Side-chain changes in a minibinder directed at a YafO family toxin

The binder covers a surface formed mostly by loops of its target, a YafO family toxin from a type II toxin-antitoxin system of the Vibrionaceae. This surface brings together acidic side chains, neighbouring aromatic rings and the end of the target chain. The binder is a helical miniprotein of 94 residues. All structures and binding effects described here are computed estimates, and none has been measured.

Target sequence: MHKVSFSPEFEKEVIGQLGHKPTGLQTDLAAHLDAVGTGDMPIPYLGKTDAFNRPQSVVDADLHKIHVYDTNCPAFNQIEQQRWNDARSLRQRTSDTYFVYTRDYFDEHHCCFVGVVNPAHLKTNVTKSGFKWFAPLVDAANKFNGM

Starting binder sequence: SMIEQLEENLEILVKKSSQLRRGILVIARRIQKIVEEAKENGDEEALEELIELLKVFVKKTNDPRIKDFLKQSIEVIENGESFKEFAEELEEQL

Predicted structure:
């Protein structure tokens, strides 16, 4: 069973951008993470969930992403929303807004959410965008692990 | 205690074969905190307890990277050198 915490930065962004109450979102994120890999999709606005694979500093911080249903995202138009709604697996629920989290190395069910990224594909493509969008996320993840 | 928590962390590190660089770096920062606190408080007994714990895990691990990290950590502590500088050097090398 997952335990979810928020960095101060994530909490501020989530309230401001998506209007979520922190306690309800924590419960939903924990339920979502418990369901990853099971075939269940208990939280309709949460989707594809996997690790970032580059660059090395992001991998070292164990950063992961969850795709989020976000009607305020221009790239997530009605066609993309319908595809999300029709999806039969979490893998098929893709978007251009990510919640980013890290895990405790010694207790991988203990997760800390460190930021919201939109437009996600552009900002996380370090070839096009450089490291500036990852840097504060890495810092928060390392702080969570006592680095 | 921080040393008891470190022992639990080391048990996991020596059994876990993935993300080893990350595990070593996290443990290095936890050792740094113990060393700095012990030095600040003049707690030589804590430093000796820490060294003995690390020696136990040198014998427990078969992974040469973990073994070398633990041996170097013991040397840094015994010589009274800056563990912070050692941890920073590890981060650059690994």
């Amino acid at each position: 069973m997952h335990k979810v915490s928020f960095s101060p930065e994530f909490e501020k962004e989530v309230i401001g951008q998506l209007g979520h109450k922190p306690t309800g979102l924590q419960t939903d994120l924990a339920a979502h993470l418990d369901a990853v890999g099971t075939g269940d999709m208990p939280i309709p606005y949460l989707g594809k969930t996997d690790a970032f694979n580059r660059p090395q500093s992001v991998v070292d911080a164990d950063l992961h992403k969850i795709h989020v249903y976000d009607t305020n995202c221009p790239a997530f138009n009605q066609i993309e929303q319908q595809r999300w709604n029709d999806a039969r697996s979490l893998r098929q629920r893709t978007s251009d807004t990510y919640f980013v989290y890290t895990r405790d190395y010694f207790d991988e069910h203990h997760c800390c959410f460190v930021g919201v990224v939109n437009p996600a594909h552009l900002k996380t493509n370090v070839t096009k965008s450089g490291f500036k969008w990852f840097a504060p996320l890495v810092d928060a993840a390392n702080k969570f692990n006592g680095m | 205690s921080m040393i008891e928590q470190l022992e639990e962390n080391l048990e996991i590190l020596v059994k876990k074969s993935s993300q080893l660089r990350r595990g070593i770096l996290v443990i290095a920062r936890r050792i740094q905190k113990i060393v700095e606190e012990a030095k600040e408080n003049g707690d030589e007994e804590a430093l000796e307890e820490l060294i003995e714990l690390l020696k136990v895990f040198v014998k427990k691990t078969n992974d040469p990277r973990i073994k070398d990290f633990l041996k170097q950590s013991i040397e840094v502590i015994e010589n009274g050198e800056s563990f912070k500088e050692f941890a920073e050097e590890l981060e650059e090398q690994l």

In the starting complex, the binder's first helix and the following loop lie against target Tyr105 and Phe106. Its second helix runs from target Asp60 and Asp62, past the same rings, to the terminal Met147. Each candidate alters the working design, meaning the best binder found up to that point, and is compared with it.

1. Relative to the starting design, R29Y is predicted to leave complex formation unaffected. Arg29, in the binder's second helix, only grazes target Gly146 and Met147, whereas the tyrosine ring rests against both. Binder Arg30 also gains a hydrogen bond to the backbone of target Asn145. These additions bring no evident advantage, and the working design stands.

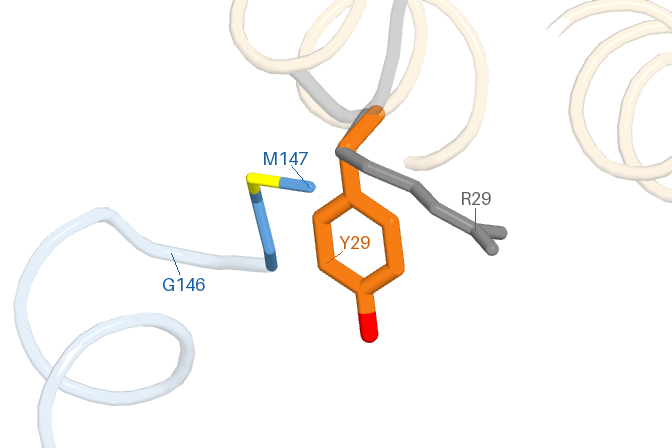
R29Y beside target Gly146 and Met147, with the old side chain in gray, the new one in orange and target residues in blue. Here and below, any dashes link polar atoms that lie close in one sampled model; only those that persist from model to model count as bonds in the text.

2. The predicted affinity conferred by L25W trails that of the working design. Leu25, in the second helix, just brushes target Met147. With tryptophan there, the binder cannot be placed reliably, so its new contacts are unknown. The bulky indole may not fit at this edge of the interface, and leucine is retained.

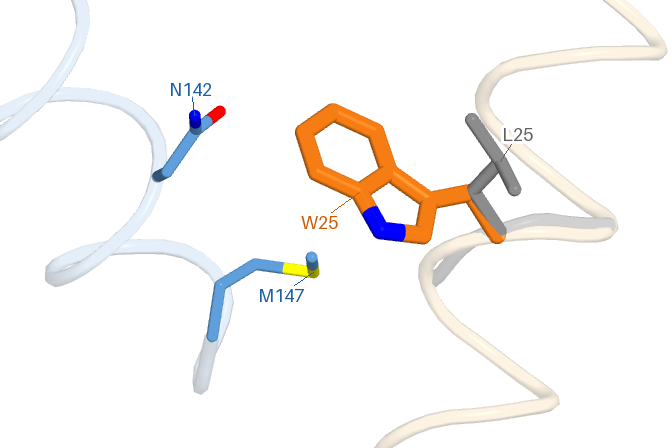
L25W with target Asn142 and Met147.

3. With R22L and R29Y together, the modelled complex seems about as tightly bound as before. Arg22, in the second helix, forms a salt bridge with target Asp62 and hydrogen bonds to the backbone of target Asp60 and Arg103. Leucine gives these up and lies against target Tyr105 and Asn145, while binder Tyr29 meets target Met147. Binder Lys16 loses its salt bridge to target Glu108, but binder Gln19 gains a hydrogen bond to the backbone of target Val59. The new contacts may offset the losses. Neither change is kept.

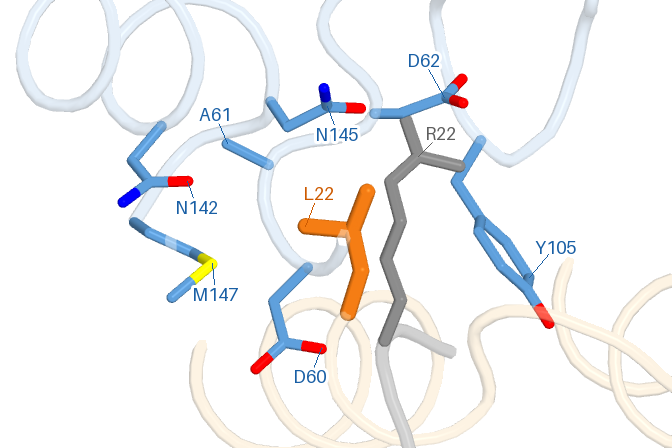
R22L among target Asp60, Ala61, Asp62, Tyr105, Asn142, Asn145 and Met147.

4. Relative to the working design, V26I with S82N is predicted to favor complex formation. Val26, in the second helix, contacts target Phe106 and Met147. Isoleucine, one carbon larger, also reaches target Tyr105 and Asn145, and binder Gln19 gains a backbone hydrogen bond to target Tyr105. Binder position 82, in a loop, makes no lasting target contact with either residue. Better filling of a largely nonpolar hollow is the likelier explanation, although the changes are not tested apart. Both are carried forward.

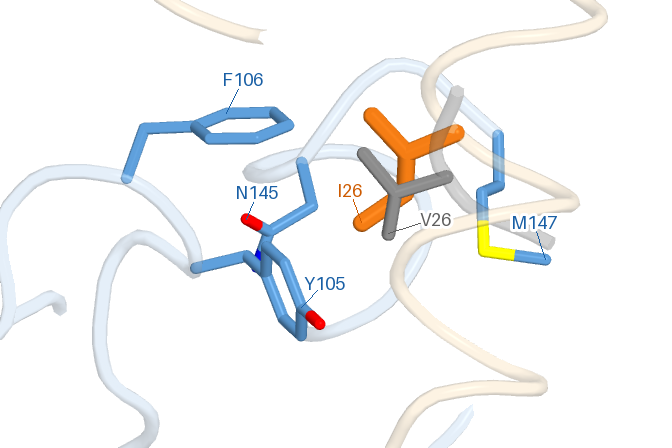
V26I among target Tyr105, Phe106, Asn145 and Met147.

5. The computed affinity conferred by R29Y with K84E exceeds that of the working design. Tyrosine replaces a glancing contact with target Gly146 by a fuller one with Gly146 and Met147, and binder Arg21 settles against target Asp60. Position 84, in the binder's fifth helix, has no persistent contact before or after. Because R29Y alone was neutral earlier, the gain may depend on the neighbouring Ile26 or on an indirect effect of Glu84. Both changes enter the working design.

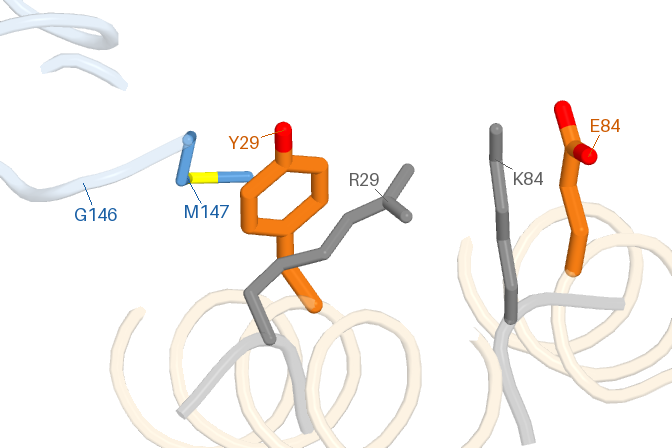
The R29Y and K84E candidate, with target Gly146 and Met147.

6. With Q19N, the predicted complex seems more loosely bound. Gln19, in the loop before the binder's second helix, hydrogen bonds to target Asp62 and, through its backbone, to target Tyr105. Asparagine keeps the backbone bond and leans on Tyr105 but loses Asp62, presumably because its amide sits one methylene too short. Glutamine stays.

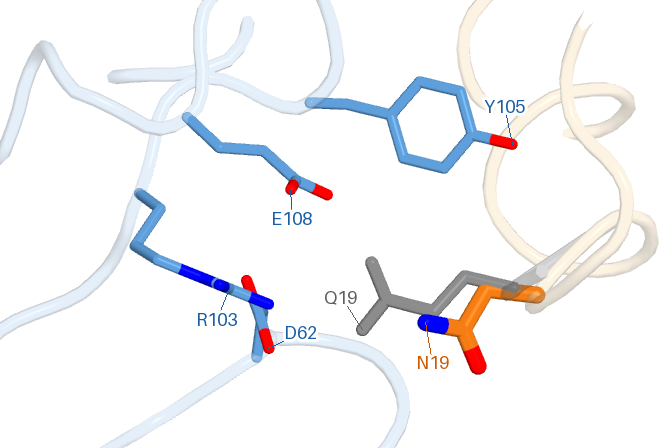
Q19N with target Asp62, Arg103, Tyr105 and Glu108.

7. Relative to the working design, N9E with R21S is expected to disfavor complex formation. In the first helix, Glu9 contacts target Phe106 as Asn9 does. In the second, the short, neutral Ser21 loses the salt bridge and close contact that arginine makes with target Asp60. The links from binder Lys16 to target Glu108 and from binder Gln19 to target Asp62 also disappear. Removing a positive charge and adding a negative one plausibly suits this acidic surface poorly, though the effects cannot be separated. The pair is discarded.

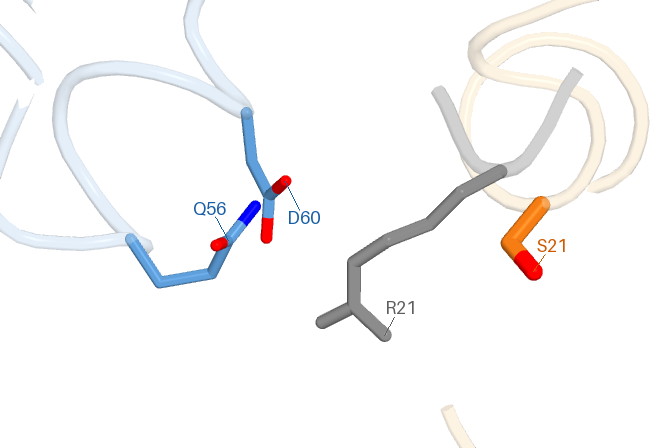
R21S with target Gln56 and Asp60.

8. The modelled affinity conferred by Y29K with R30K falls below that of the working design. Lys29 only skims target Gly146 and Met147, where the tyrosine lies flush. Lys30, next along the second helix, keeps arginine's contact with target Phe106 but not its hydrogen bond to the backbone of target Asn145. Binder Arg21 and Arg22 also sit less closely against target Asp60. Losing either the ring or the guanidinium group could contribute, and neither change is kept.

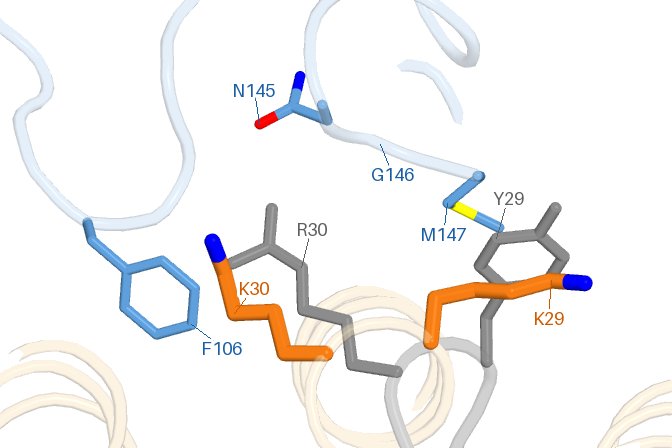
R30K and Y29K with target Phe106, Asn145, Gly146 and Met147.

9. With L20P, the complex is predicted to be more tightly bound. Leucine and proline alike make only marginal contact with target Tyr105, so the contacts do not explain the result. Position 20 begins the binder's second helix, where proline is often well tolerated, and its restricted backbone may steady the neighbouring Gln19, Arg21 and Arg22. Pro20 joins the working design.

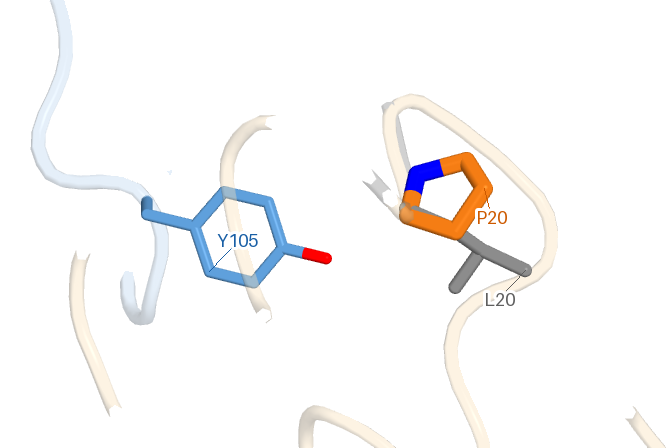
L20P beside target Tyr105.

10. Relative to the working design, G23A with R30W is predicted to disfavor complex formation strongly. Gly23, in the second helix, lies just within reach of target Tyr105, while Arg30 contacts target Phe106 and bonds to the backbone of target Asn145. The candidate has no dependable modelled arrangement. An added methyl group might crowd Tyr105, or the indole might be a poor substitute for arginine, but neither is tested alone. Both changes are dropped.

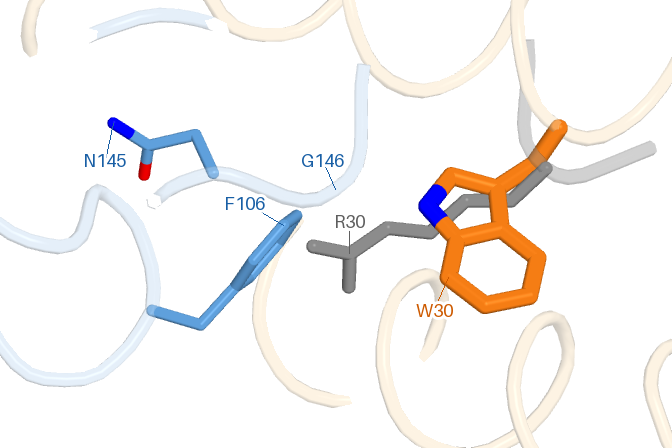
R30W with target Phe106, Asn145 and Gly146.

11. The predicted affinity conferred by Q19N, now alongside Pro20, lies far below that of the working design. Asparagine again preserves the backbone bond to target Tyr105 and forfeits the bond to target Asp62. This time binder Arg22 also loses its salt bridge to Asp62, which may account for the larger penalty. Glutamine is retained.

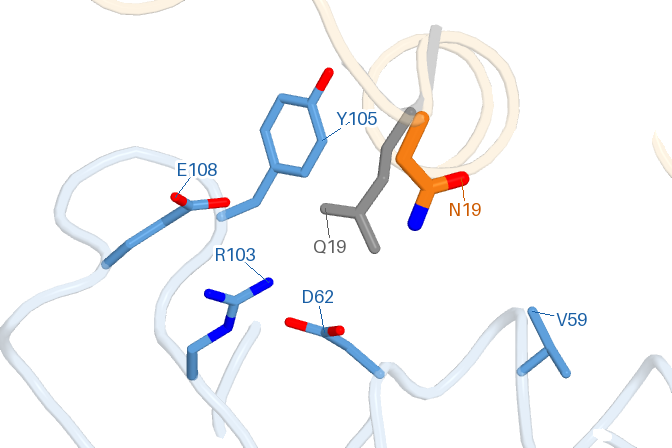
Q19N with target Val59, Asp62, Arg103, Tyr105 and Glu108.

12. With R21K and R22Y, the modelled complex seems much more loosely bound. Lys21 keeps the positive charge but not the salt bridge to target Asp60. Tyr22 spreads across target Asp60, Ala61, Tyr105, Asn145 and Met147 and hydrogen bonds to target Asn142, yet gives up arginine's backbone partners and its salt bridge to target Asp62. Binder Lys16 and Gln19 also lose their links to target Glu108 and Asp62, respectively. Broader contact apparently cannot repay so extensive a loss of polar pairing, and both arginines stay.

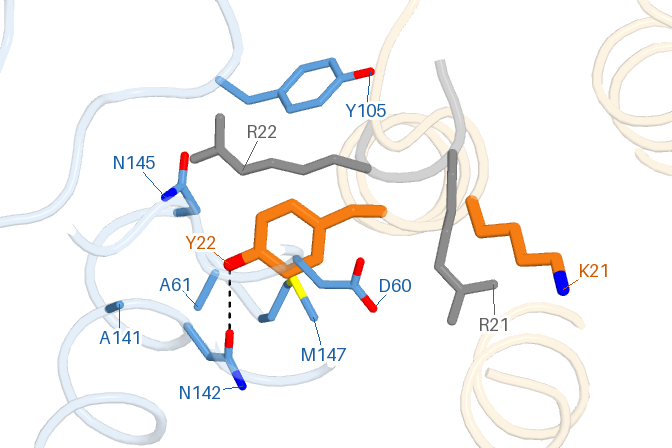
R22Y and R21K with target Asp60, Ala61, Tyr105, Ala141, Asn142, Asn145 and Met147.

13. Relative to the working design, Y29R with R30K is expected to disfavor complex formation. The restored Arg29 contacts target Met147 but lacks tyrosine's hold on target Gly146. Lys30 again meets target Phe106 without bonding to target Asn145. The result resembles candidate 8, but both positions change in each case, so their shares remain uncertain. The working design is unchanged.

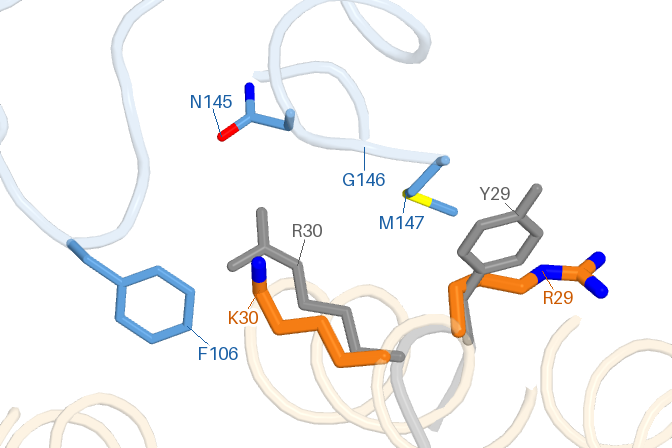
Y29R and R30K with target Phe106, Asn145, Gly146 and Met147.

14. The computed affinity conferred by Q19M with E37D trails that of the working design by a wide margin. Methionine lies against target Asp62 and Tyr105 and keeps the backbone bond, but cannot donate a hydrogen bond to the carboxylate. Binder Arg22 also loses its salt bridge to target Asp62. Position 37, in the second helix, has no sustained target contact in either form, which makes Met19 the more probable cause. Neither change is adopted.

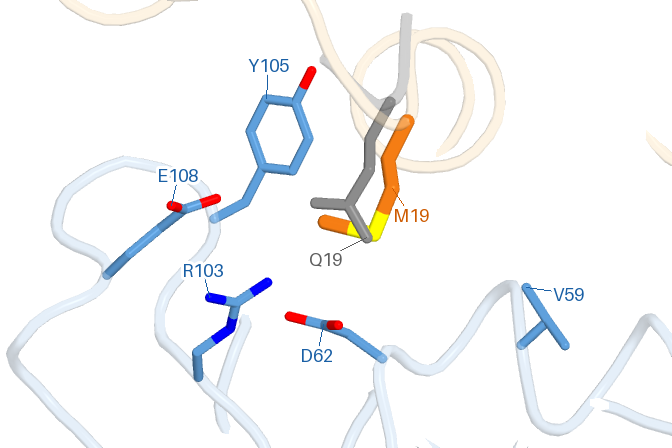
Q19M with target Val59, Asp62, Arg103, Tyr105 and Glu108.

15. With Q19K, the predicted complex seems far more loosely bound. Lysine keeps the backbone bond to target Tyr105 and replaces the hydrogen bond to target Asp62 with a salt bridge, but brings its charge close to target Arg103. Repulsion there may outweigh the new attraction. Together with the asparagine and methionine results, this suggests that the site needs a long, neutral hydrogen-bond donor, and glutamine remains.

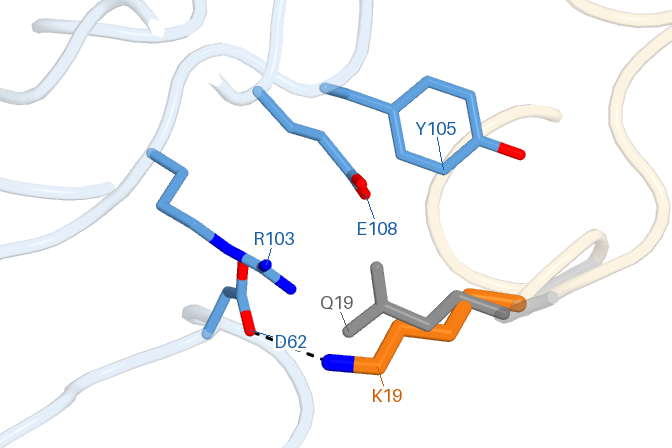
Q19K with target Asp62, Arg103, Tyr105 and Glu108.

16. Relative to the working design, Q19F with L25G is predicted to disfavor complex formation markedly. No trustworthy placement emerges, so any explanation is tentative. Phenylalanine lacks the amide that binds target Asp62, while glycine removes Leu25's light contacts with target Asp60 and Met147 and may destabilize the second helix. The pair is set aside.

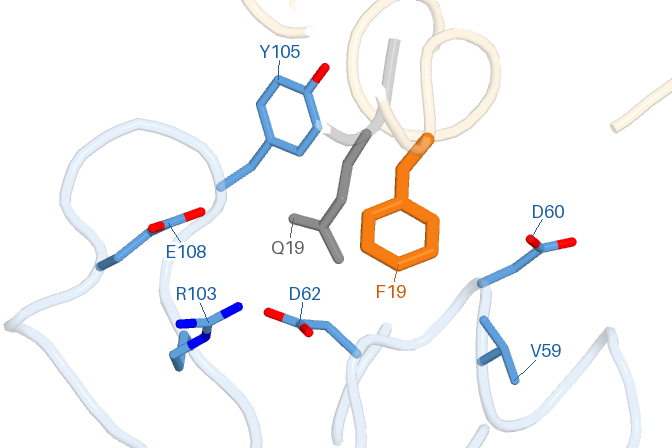
Q19F with target Val59, Asp60, Asp62, Arg103, Tyr105 and Glu108.

17. The expected affinity conferred by P20Y with R22Y falls far short of that of the working design. The binder's position is again uncertain, leaving no new contacts to interpret. The changes remove both the proline near target Tyr105 and the arginine that links target Asp60, Asp62 and Arg103, and either loss could matter. Neither is carried forward.

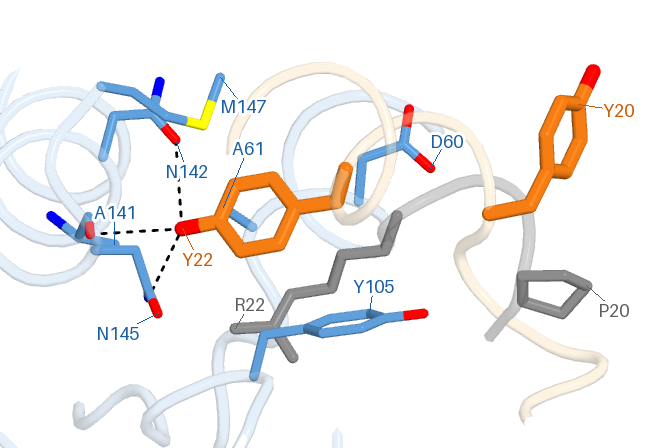
R22Y and P20Y with target Asp60, Ala61, Tyr105, Ala141, Asn142, Asn145 and Met147.

The best design overall is candidate 9, which carries L20P, V26I, R29Y, S82N and K84E. It is predicted to bind far better than the starting design, and its interface is modelled with confidence.

Final binder sequence: SMIEQLEENLEILVKKSSQPRRGILIIAYRIQKIVEEAKENGDEEALEELIELLKVFVKKTNDPRIKDFLKQSIEVIENGENFEEFAEELEEQL

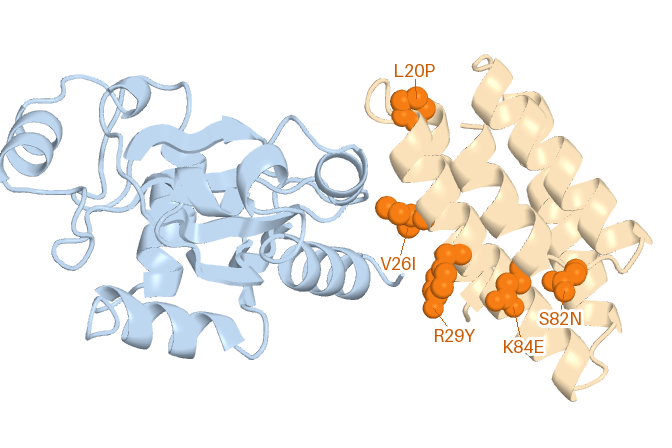
The final complex, with the target in pale blue, the binder in pale orange and side chains that differ from the start as orange spheres.

The predictions favor a binder that encloses target Tyr105 and Phe106 and pairs with the acidic residues beside them. Binder Ile12, Leu13 and Ile27, never varied here, supply nonpolar contact with the rings, and Lys16 bridges to target Glu108. Toward the end of the target chain, the favored combination is a branched hydrophobic Ile26, an aromatic Tyr29 against target Gly146 and Met147, and Arg30 bonding to the backbone of target Asn145. Each is supported mainly by paired changes.

At the acidic patch, the clearest predicted preference is for binder Gln19, which reaches target Asp62 without placing a charge near target Arg103. Proline is favored at binder position 20, and arginines at 21 and 22 pair with target Asp60 and Asp62, although leucine at 22 is tolerated in an early candidate. The predictions argue against shorter, nonpolar or positive side chains at binder position 19 and against tryptophan at 25. Less conclusively, since other changes accompany them, they also disfavor serine or lysine at 21, tyrosine at 22, and lysine or tryptophan at 30.